# Side-chain replacements in a nanobody against DinB

The site considered here on the damage-inducible protein DinB mixes negatively charged glutamates with aromatic and methionine side chains, across helices and adjoining loops. A binder must cover the nonpolar surface while accommodating charges that are costly to remove from water.

Target sequence: MIESVFKHIDVAVTSLIDICDQLSEEDLALTPIEGKRSVGELLSHLSLICRADVYISEGATEEEMTMFYEMNHPRTLSEVKQSLAENRMYLYQRYRQFNTEELLKVTDSYWGASYSRLEWLLEMMGHIYHHRGQLYTMLTLEGIEPGVVLFA

Starting nanobody sequence: EVQLVESGGGLVQPGGSLRLSCAASGFPFSRYAVAWYRQAPGKGRELVAGIFLKVVTEYADSVKGRFTISRDNAKNTLYLQMNSLRPEDTAVYYCAAYDRVKDSSGSRISYWGQGTLVTVSS

Here is the predicted structure of the unmutated complex.
Amino acid sequence: MIESVFKHIDVAVTSLIDICDQLSEEDLALTPIEGKRSVGELLSHLSLICRADVYISEGATEEEMTMFYEMNHPRTLSEVKQSLAENRMYLYQRYRQFNTEELLKVTDSYWGASYSRLEWLLEMMGHIYHHRGQLYTMLTLEGIEPGVVLFA
Amino acid sequence: EVQLVESGGGLVQPGGSLRLSCAASGFPFSRYAVAWYRQAPGKGRELVAGIFLKVVTEYADSVKGRFTISRDNAKNTLYLQMNSLRPEDTAVYYCAAYDRVKDSSGSRISYWGQGTLVTVSS
Repeated sequence: MIESVFKHIDVAVTSLIDICDQLSEEDLALTPIEGKRSVGELLSHLSLICRADVYISEGATEEEMTMFYEMNHPRTLSEVKQSLAENRMYLYQRYRQFNTEELLKVTDSYWGASYSRLEWLLEMMGHIYHHRGQLYTMLTLEGIEPGVVLFA
Repeated sequence: EVQLVESGGGLVQPGGSLRLSCAASGFPFSRYAVAWYRQAPGKGRELVAGIFLKVVTEYADSVKGRFTISRDNAKNTLYLQMNSLRPEDTAVYYCAAYDRVKDSSGSRISYWGQGTLVTVSS
């Protein structure tokens, strides 16, 4: 069951790495939507989702997540791509160890959402795809068309 | 009385090592998320390393691979092993503790040490 979800997580992560290959370092400063993240800030956030959401699902507090994000901020395209790959591996290695009973165990986020581990995995996939959509829109607003495969 | 007392700072040459300690008393140390911060002259305080979710360690990019955070809950002590020190590591280093549980008013308690100076210069 989790392998089917990871198939689609891998599509998202691979496409994000491919998008990074189409950008230059100066593109990371682009802020096409006022008051929102730059391209670089959004890519940094995307690269951390797989690890951050595991910590959240395991009971990390808001303060602990603030510390995590403060200490983990990939700043270059190379660092973003490395972070995407490493955090995808972390998520897979964490989830491959769960049996069915463990996957159905409910945990709470610091903001009060209650999901089973399986539901958290689906949330993580949706979270990545949501922000990939945001990223692609931001790039389009700047006239950048990456030309990558978004669904394989 | 809550106390966090840093020690182990000093003058060291570039490439050298120091081990900082933070002795904690007056609160249930093992319950708290813990961190090292530093503040260089004329700059803001920055997070260097932290321990949360009991055993998860995280590091600022500028210190990854050179610094190691650890804690000994039996001794109520937080450590920072600093290797391959650079002049830009010169700062006052602070330990901090954050309660993982909010108090009855909904606030998390945080405590700070007074700091220990680390100077890296030839």

All structures and binding outcomes described here are computed rather than measured. Residues are numbered sequentially along each chain, without an antibody numbering scheme.

In the starting model, the binder's CDR2 loop lies against a stretch of the target that includes Tyr55, Met67 and Phe68, while CDR3 reaches the target's Glu63 and Glu64. Each step makes one replacement in the running best and is compared with it.

## 1. Ser107 to Lys

When introduced into the starting binder, Ser107 to Lys is predicted to improve binding. Neither side chain at this CDR3 position keeps a stable contact with DinB, so contacts do not explain the gain, although added positive charge may suit the acidic site at a distance. Lys107 is carried forward.

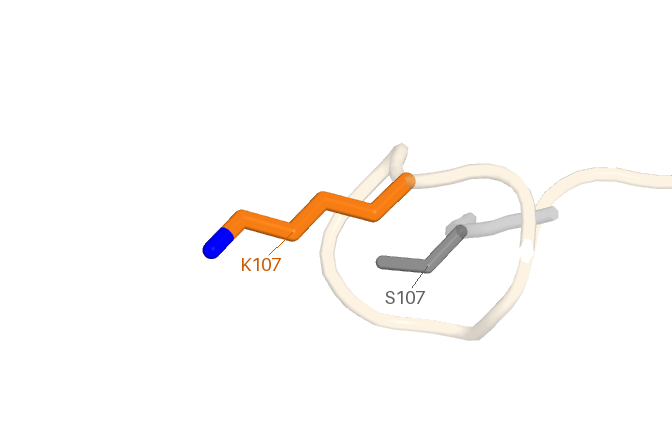
Ser107 to Lys, with the old side chain gray and the new one orange; target residues, blue in close-ups, are too distant to appear here. Dashes in these pictures mark polar contacts in a single prediction; the text follows the consensus of the predictions, so the two can differ.

## 2. Thr57 to Glu

Introducing Thr57 to Glu is expected to leave binding about the same. This CDR2 residue makes no lasting target contact in either form, which may explain why an extra negative charge is tolerated. The running best keeps Thr57.

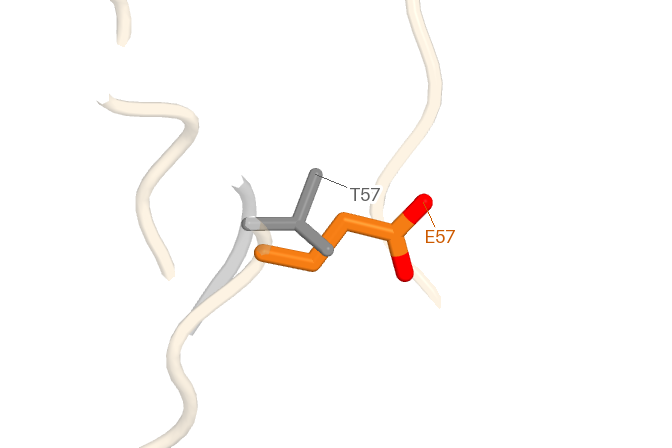
Thr57 to Glu, with no target residue near enough to draw.

## 3. Ala33 to Ser

For Ala33 to Ser, the model indicates impaired binding. Both side chains rest against the target's Glu64 from CDR1, so the contacts offer no clear cause. One possibility is that the hydroxyl loses access to water without gaining a hydrogen bond in return. Ala33 stays.

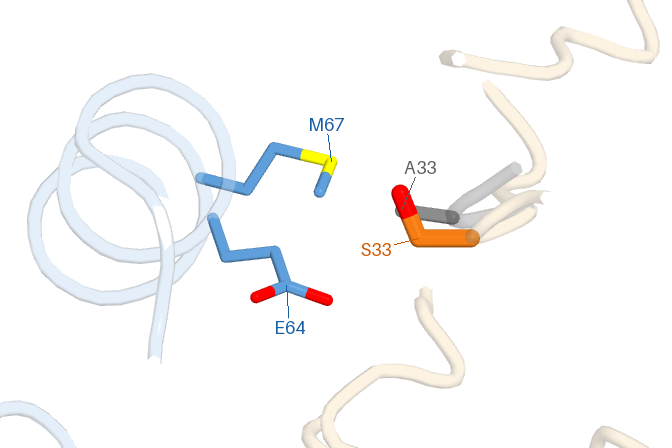
Ala33 to Ser, beside target residues Glu64 and Met67.

## 4. Val56 to Lys

For the Val56 to Lys variant, predicted binding deteriorates sharply. Valine in CDR2 sits against the target's Tyr55, whereas the lysine variant cannot be placed reliably on DinB. A compact nonpolar side chain plausibly suits the aromatic ring better than a long, charged one. Val56 is retained.

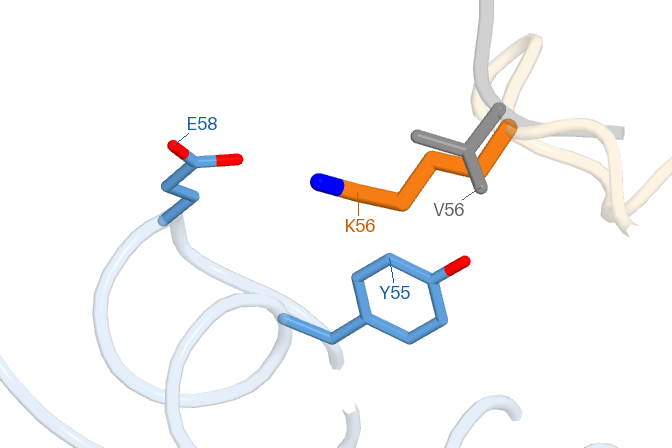
Val56 to Lys, with the target's Tyr55 and Glu58.

## 5. Phe52 to Leu

Placed in the running best, Phe52 to Leu greatly improves modelled binding. In the design it is compared with, this CDR2 phenylalanine contacts the target's Tyr55, Glu64 and Phe68; leucine meets Glu64 and Met67. The smaller, branched side chain may fit the helical surface more easily than a rigid ring while remaining hydrophobic. Leu52 joins Lys107 in the running best.

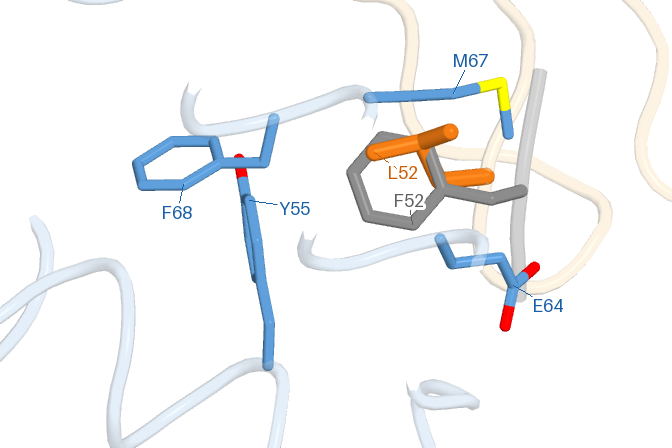
Phe52 to Leu, among target residues Tyr55, Glu64, Met67 and Phe68.

## 6. Arg100 to Asn

Introducing Arg100 to Asn is predicted to lower binding substantially. The CDR3 arginine lies along the target's Glu64, forms a salt bridge with it and donates a hydrogen bond to the target backbone at Gly59. Asparagine contacts only the target's Thr61, and apparently lacks the reach and charge to take over those roles. Arg100 stays.

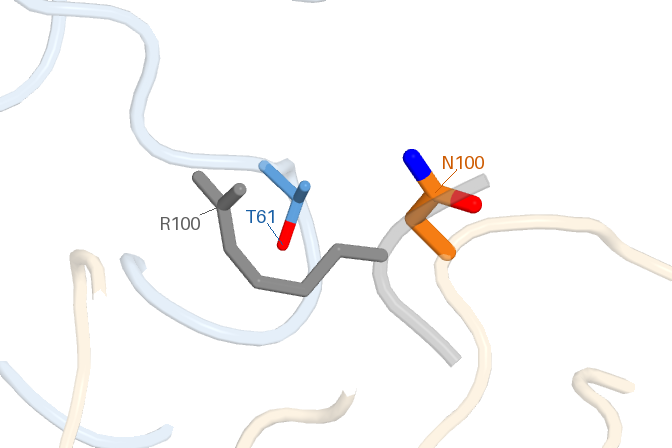
Arg100 to Asn near target Thr61, with the old binder laid onto the new pose.

## 7. Tyr98 to Val

The computed result for Tyr98 to Val is improved binding. Tyrosine at this CDR3 position leans on the target's Met67, while valine touches the target's Glu63 instead. Removing the bulky ring may let the loop settle more comfortably against the helix, though the change of partner does not establish this. Val98 is carried forward.

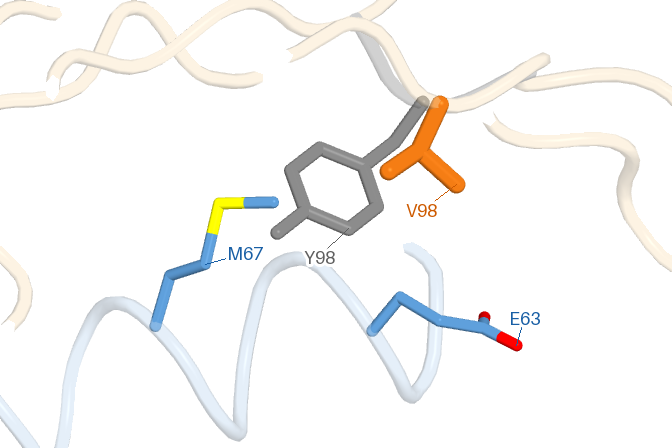
Tyr98 to Val, with target residues Glu63 and Met67.

## 8. Arg100 to Asn alongside Val98

For the Arg100 to Asn variant of the updated running best, binding is predicted to deteriorate. Asparagine again trades the interactions with target Gly59 and Glu64 for contact with Thr61. The penalty is smaller than in step 6, but its recurrence suggests that arginine matters with either residue at binder position 98. The running best is unchanged.

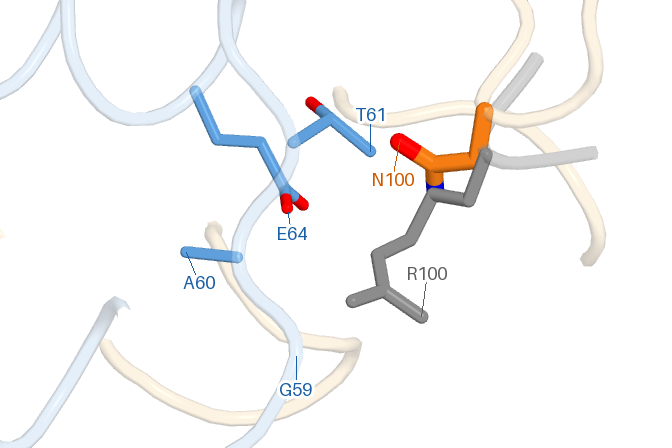
Arg100 to Asn, with target residues Gly59, Ala60, Thr61 and Glu64.

## 9. Leu52 to Glu

When introduced into this binder, Leu52 to Glu severely impairs predicted binding. Leucine now nestles against the target's Glu64, Met67 and Phe68, and the variant yields no dependable bound arrangement. A carboxylate here would probably be both repelled by Glu64 and poorly solvated beside the nonpolar residues. Leu52 is kept.

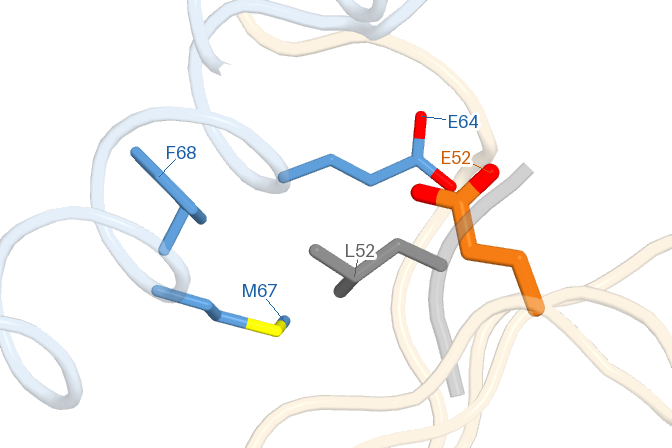
Leu52 to Glu, with the variant laid onto the earlier design's pose beside target Glu64, Met67 and Phe68.

## 10. Ile109 to Tyr

Introducing Ile109 to Tyr leaves modelled binding essentially intact. Neither residue engages DinB consistently from this part of CDR3, so the larger ring seems to have little to gain or disturb. Ile109 remains.

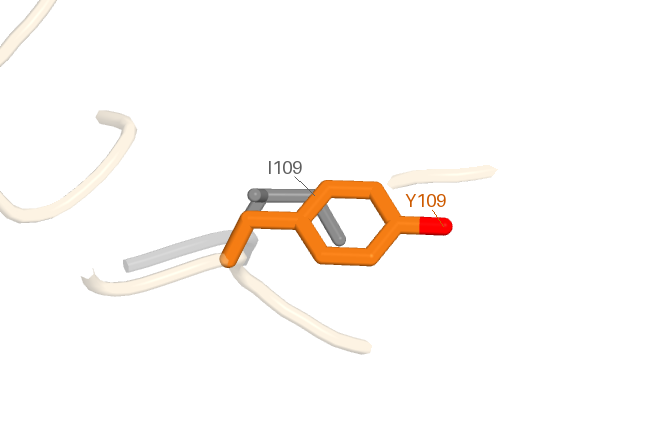
Ile109 to Tyr, with no target residue within drawing distance.

## 11. Tyr32 to Phe

For Tyr32 to Phe, the model reports roughly unaltered binding. The replacement removes a hydroxyl from a CDR1 ring that has no persistent target contact before or after, which suggests that the group adds little to the interface. The running best keeps Tyr32.

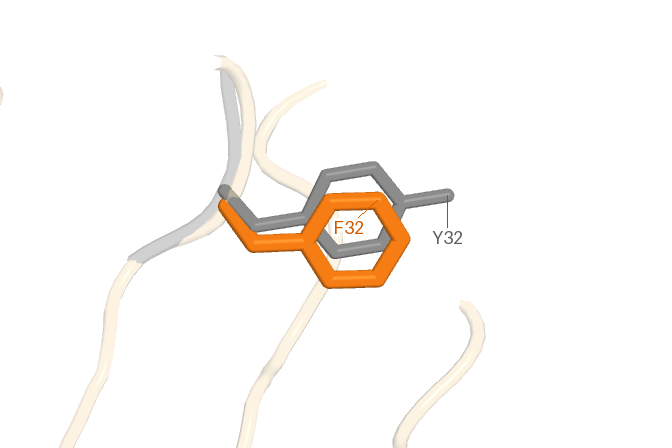
Tyr32 to Phe, with no target residue close enough to show.

## 12. Lys54 to Gly

For the Lys54 to Gly variant, binding is expected to persist with little change. The CDR2 lysine only grazes the target's Glu64, and glycine makes no sustained contact. A positive charge near the acidic surface therefore does not appear to be valuable at every position. Lys54 stays.

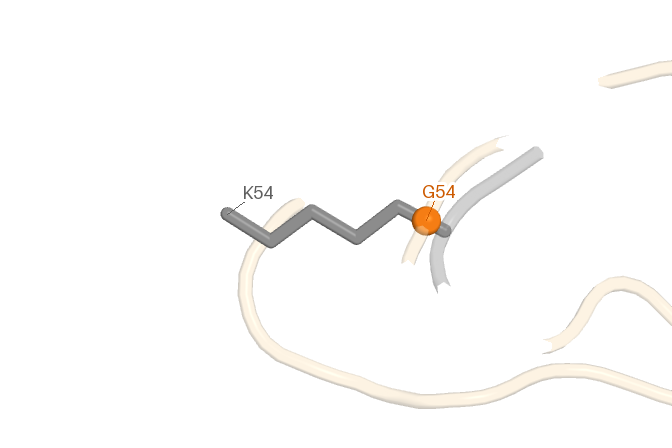
Lys54 to Gly, with the target too far away to be drawn.

## 13. Arg100 to Gly

In this binder, Arg100 to Gly is predicted to weaken binding greatly. Glycine merely brushes the target's Thr61, and the salt bridge to Glu64 and hydrogen bond to Gly59 disappear. As with asparagine, those losses are the likely cause, perhaps compounded by a more flexible CDR3. Arg100 is retained.

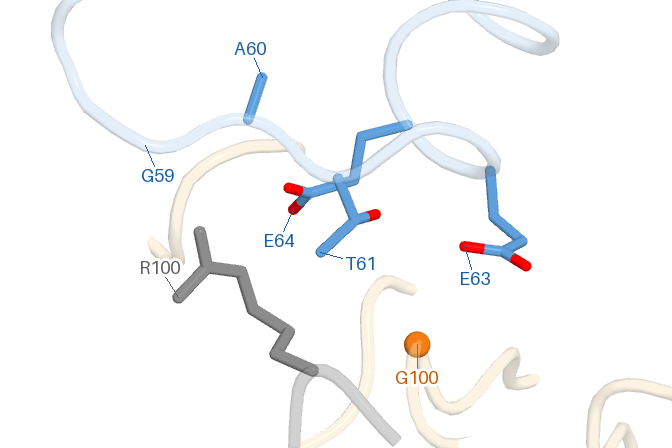
Arg100 to Gly, with target residues Gly59, Ala60, Thr61, Glu63 and Glu64.

## 14. Gly50 to Trp

Introducing Gly50 to Trp lowers computed binding by a large margin. Glycine in CDR2 makes only marginal contact with the target's Met71. Tryptophan presses against that methionine, but the binder adopts a different pose, suggesting that the original arrangement has no room for an indole ring. Gly50 stays.

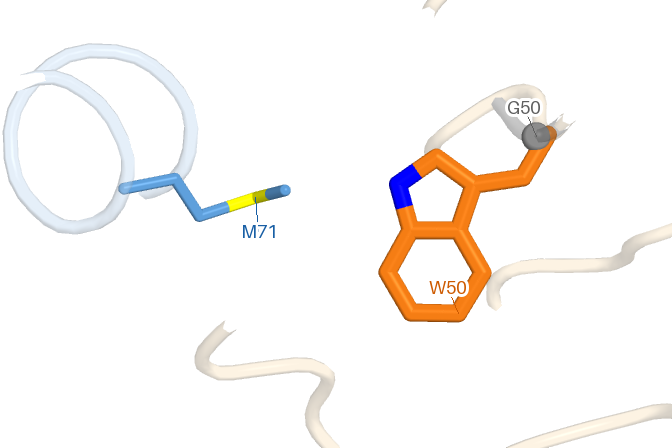
Gly50 to Trp beside target Met71, with the old binder laid onto the new pose.

## 15. Arg100 to Val

The prediction for Arg100 to Val is strongly impaired binding. Valine gives up the interactions with target Gly59 and Glu64 and finds no stable partner. The binder's Arg108 also loses its contact with target Thr61 and its salt bridge to Glu63, so the disruption appears to spread along CDR3. The replacement is not adopted.

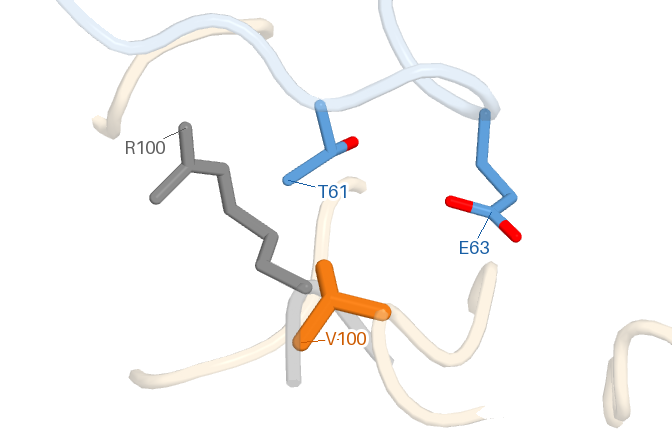
Arg100 to Val with target Thr61 and Glu63, showing the old binder laid onto the new pose.

## The best design and what the site favors

The best design overall carries Phe52 to Leu, Tyr98 to Val and Ser107 to Lys. Its predicted binding is far better than that of the starting nanobody, and its interface is modelled with confidence.

Final sequence: EVQLVESGGGLVQPGGSLRLSCAASGFPFSRYAVAWYRQAPGKGRELVAGILLKVVTEYADSVKGRFTISRDNAKNTLYLQMNSLRPEDTAVYYCAAVDRVKDSSGKRISYWGQGTLVTVSS

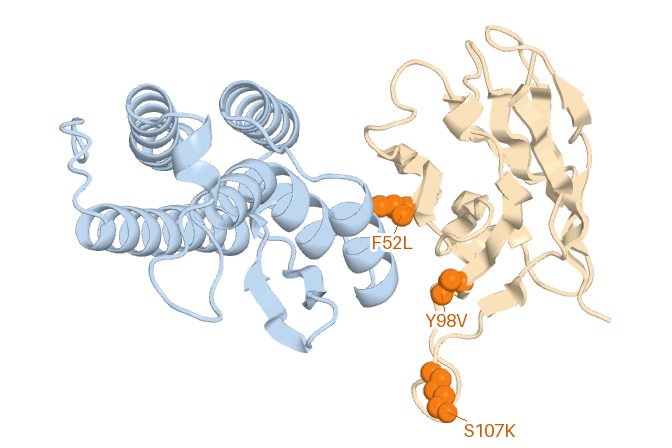
The whole final complex, with DinB pale blue, the binder pale orange and the side chains that differ from the start as orange spheres.

On the target's nonpolar surface, the predictions favor moderately sized aliphatic side chains: binder Leu52 against target Met67 and Phe68, and binder Val56 against target Tyr55. Valine is also preferred to tyrosine at binder position 98. The binder's Leu47, Leu53 and Glu58 extend the interface, the last through hydrogen bonds to target Tyr55 and Asn72, but no step tests alternatives to them.

At the acidic part of the site, the predictions favor a long, positively charged hydrogen-bond donor. Binder Arg100 reaches both Glu64 and the Gly59 backbone of the target, and it outperforms asparagine, glycine and valine. Binder Arg108, itself never replaced, pairs with target Glu63, while Lys107 helps without a steady contact.

The predictions argue against shorter, neutral residues at binder position 100, glutamate at 52, lysine at 56, serine at 33 and a bulky ring at 50. Overall, they favor a binder that meets the hydrophobic patch with compact nonpolar side chains and reaches the neighboring glutamates with arginine.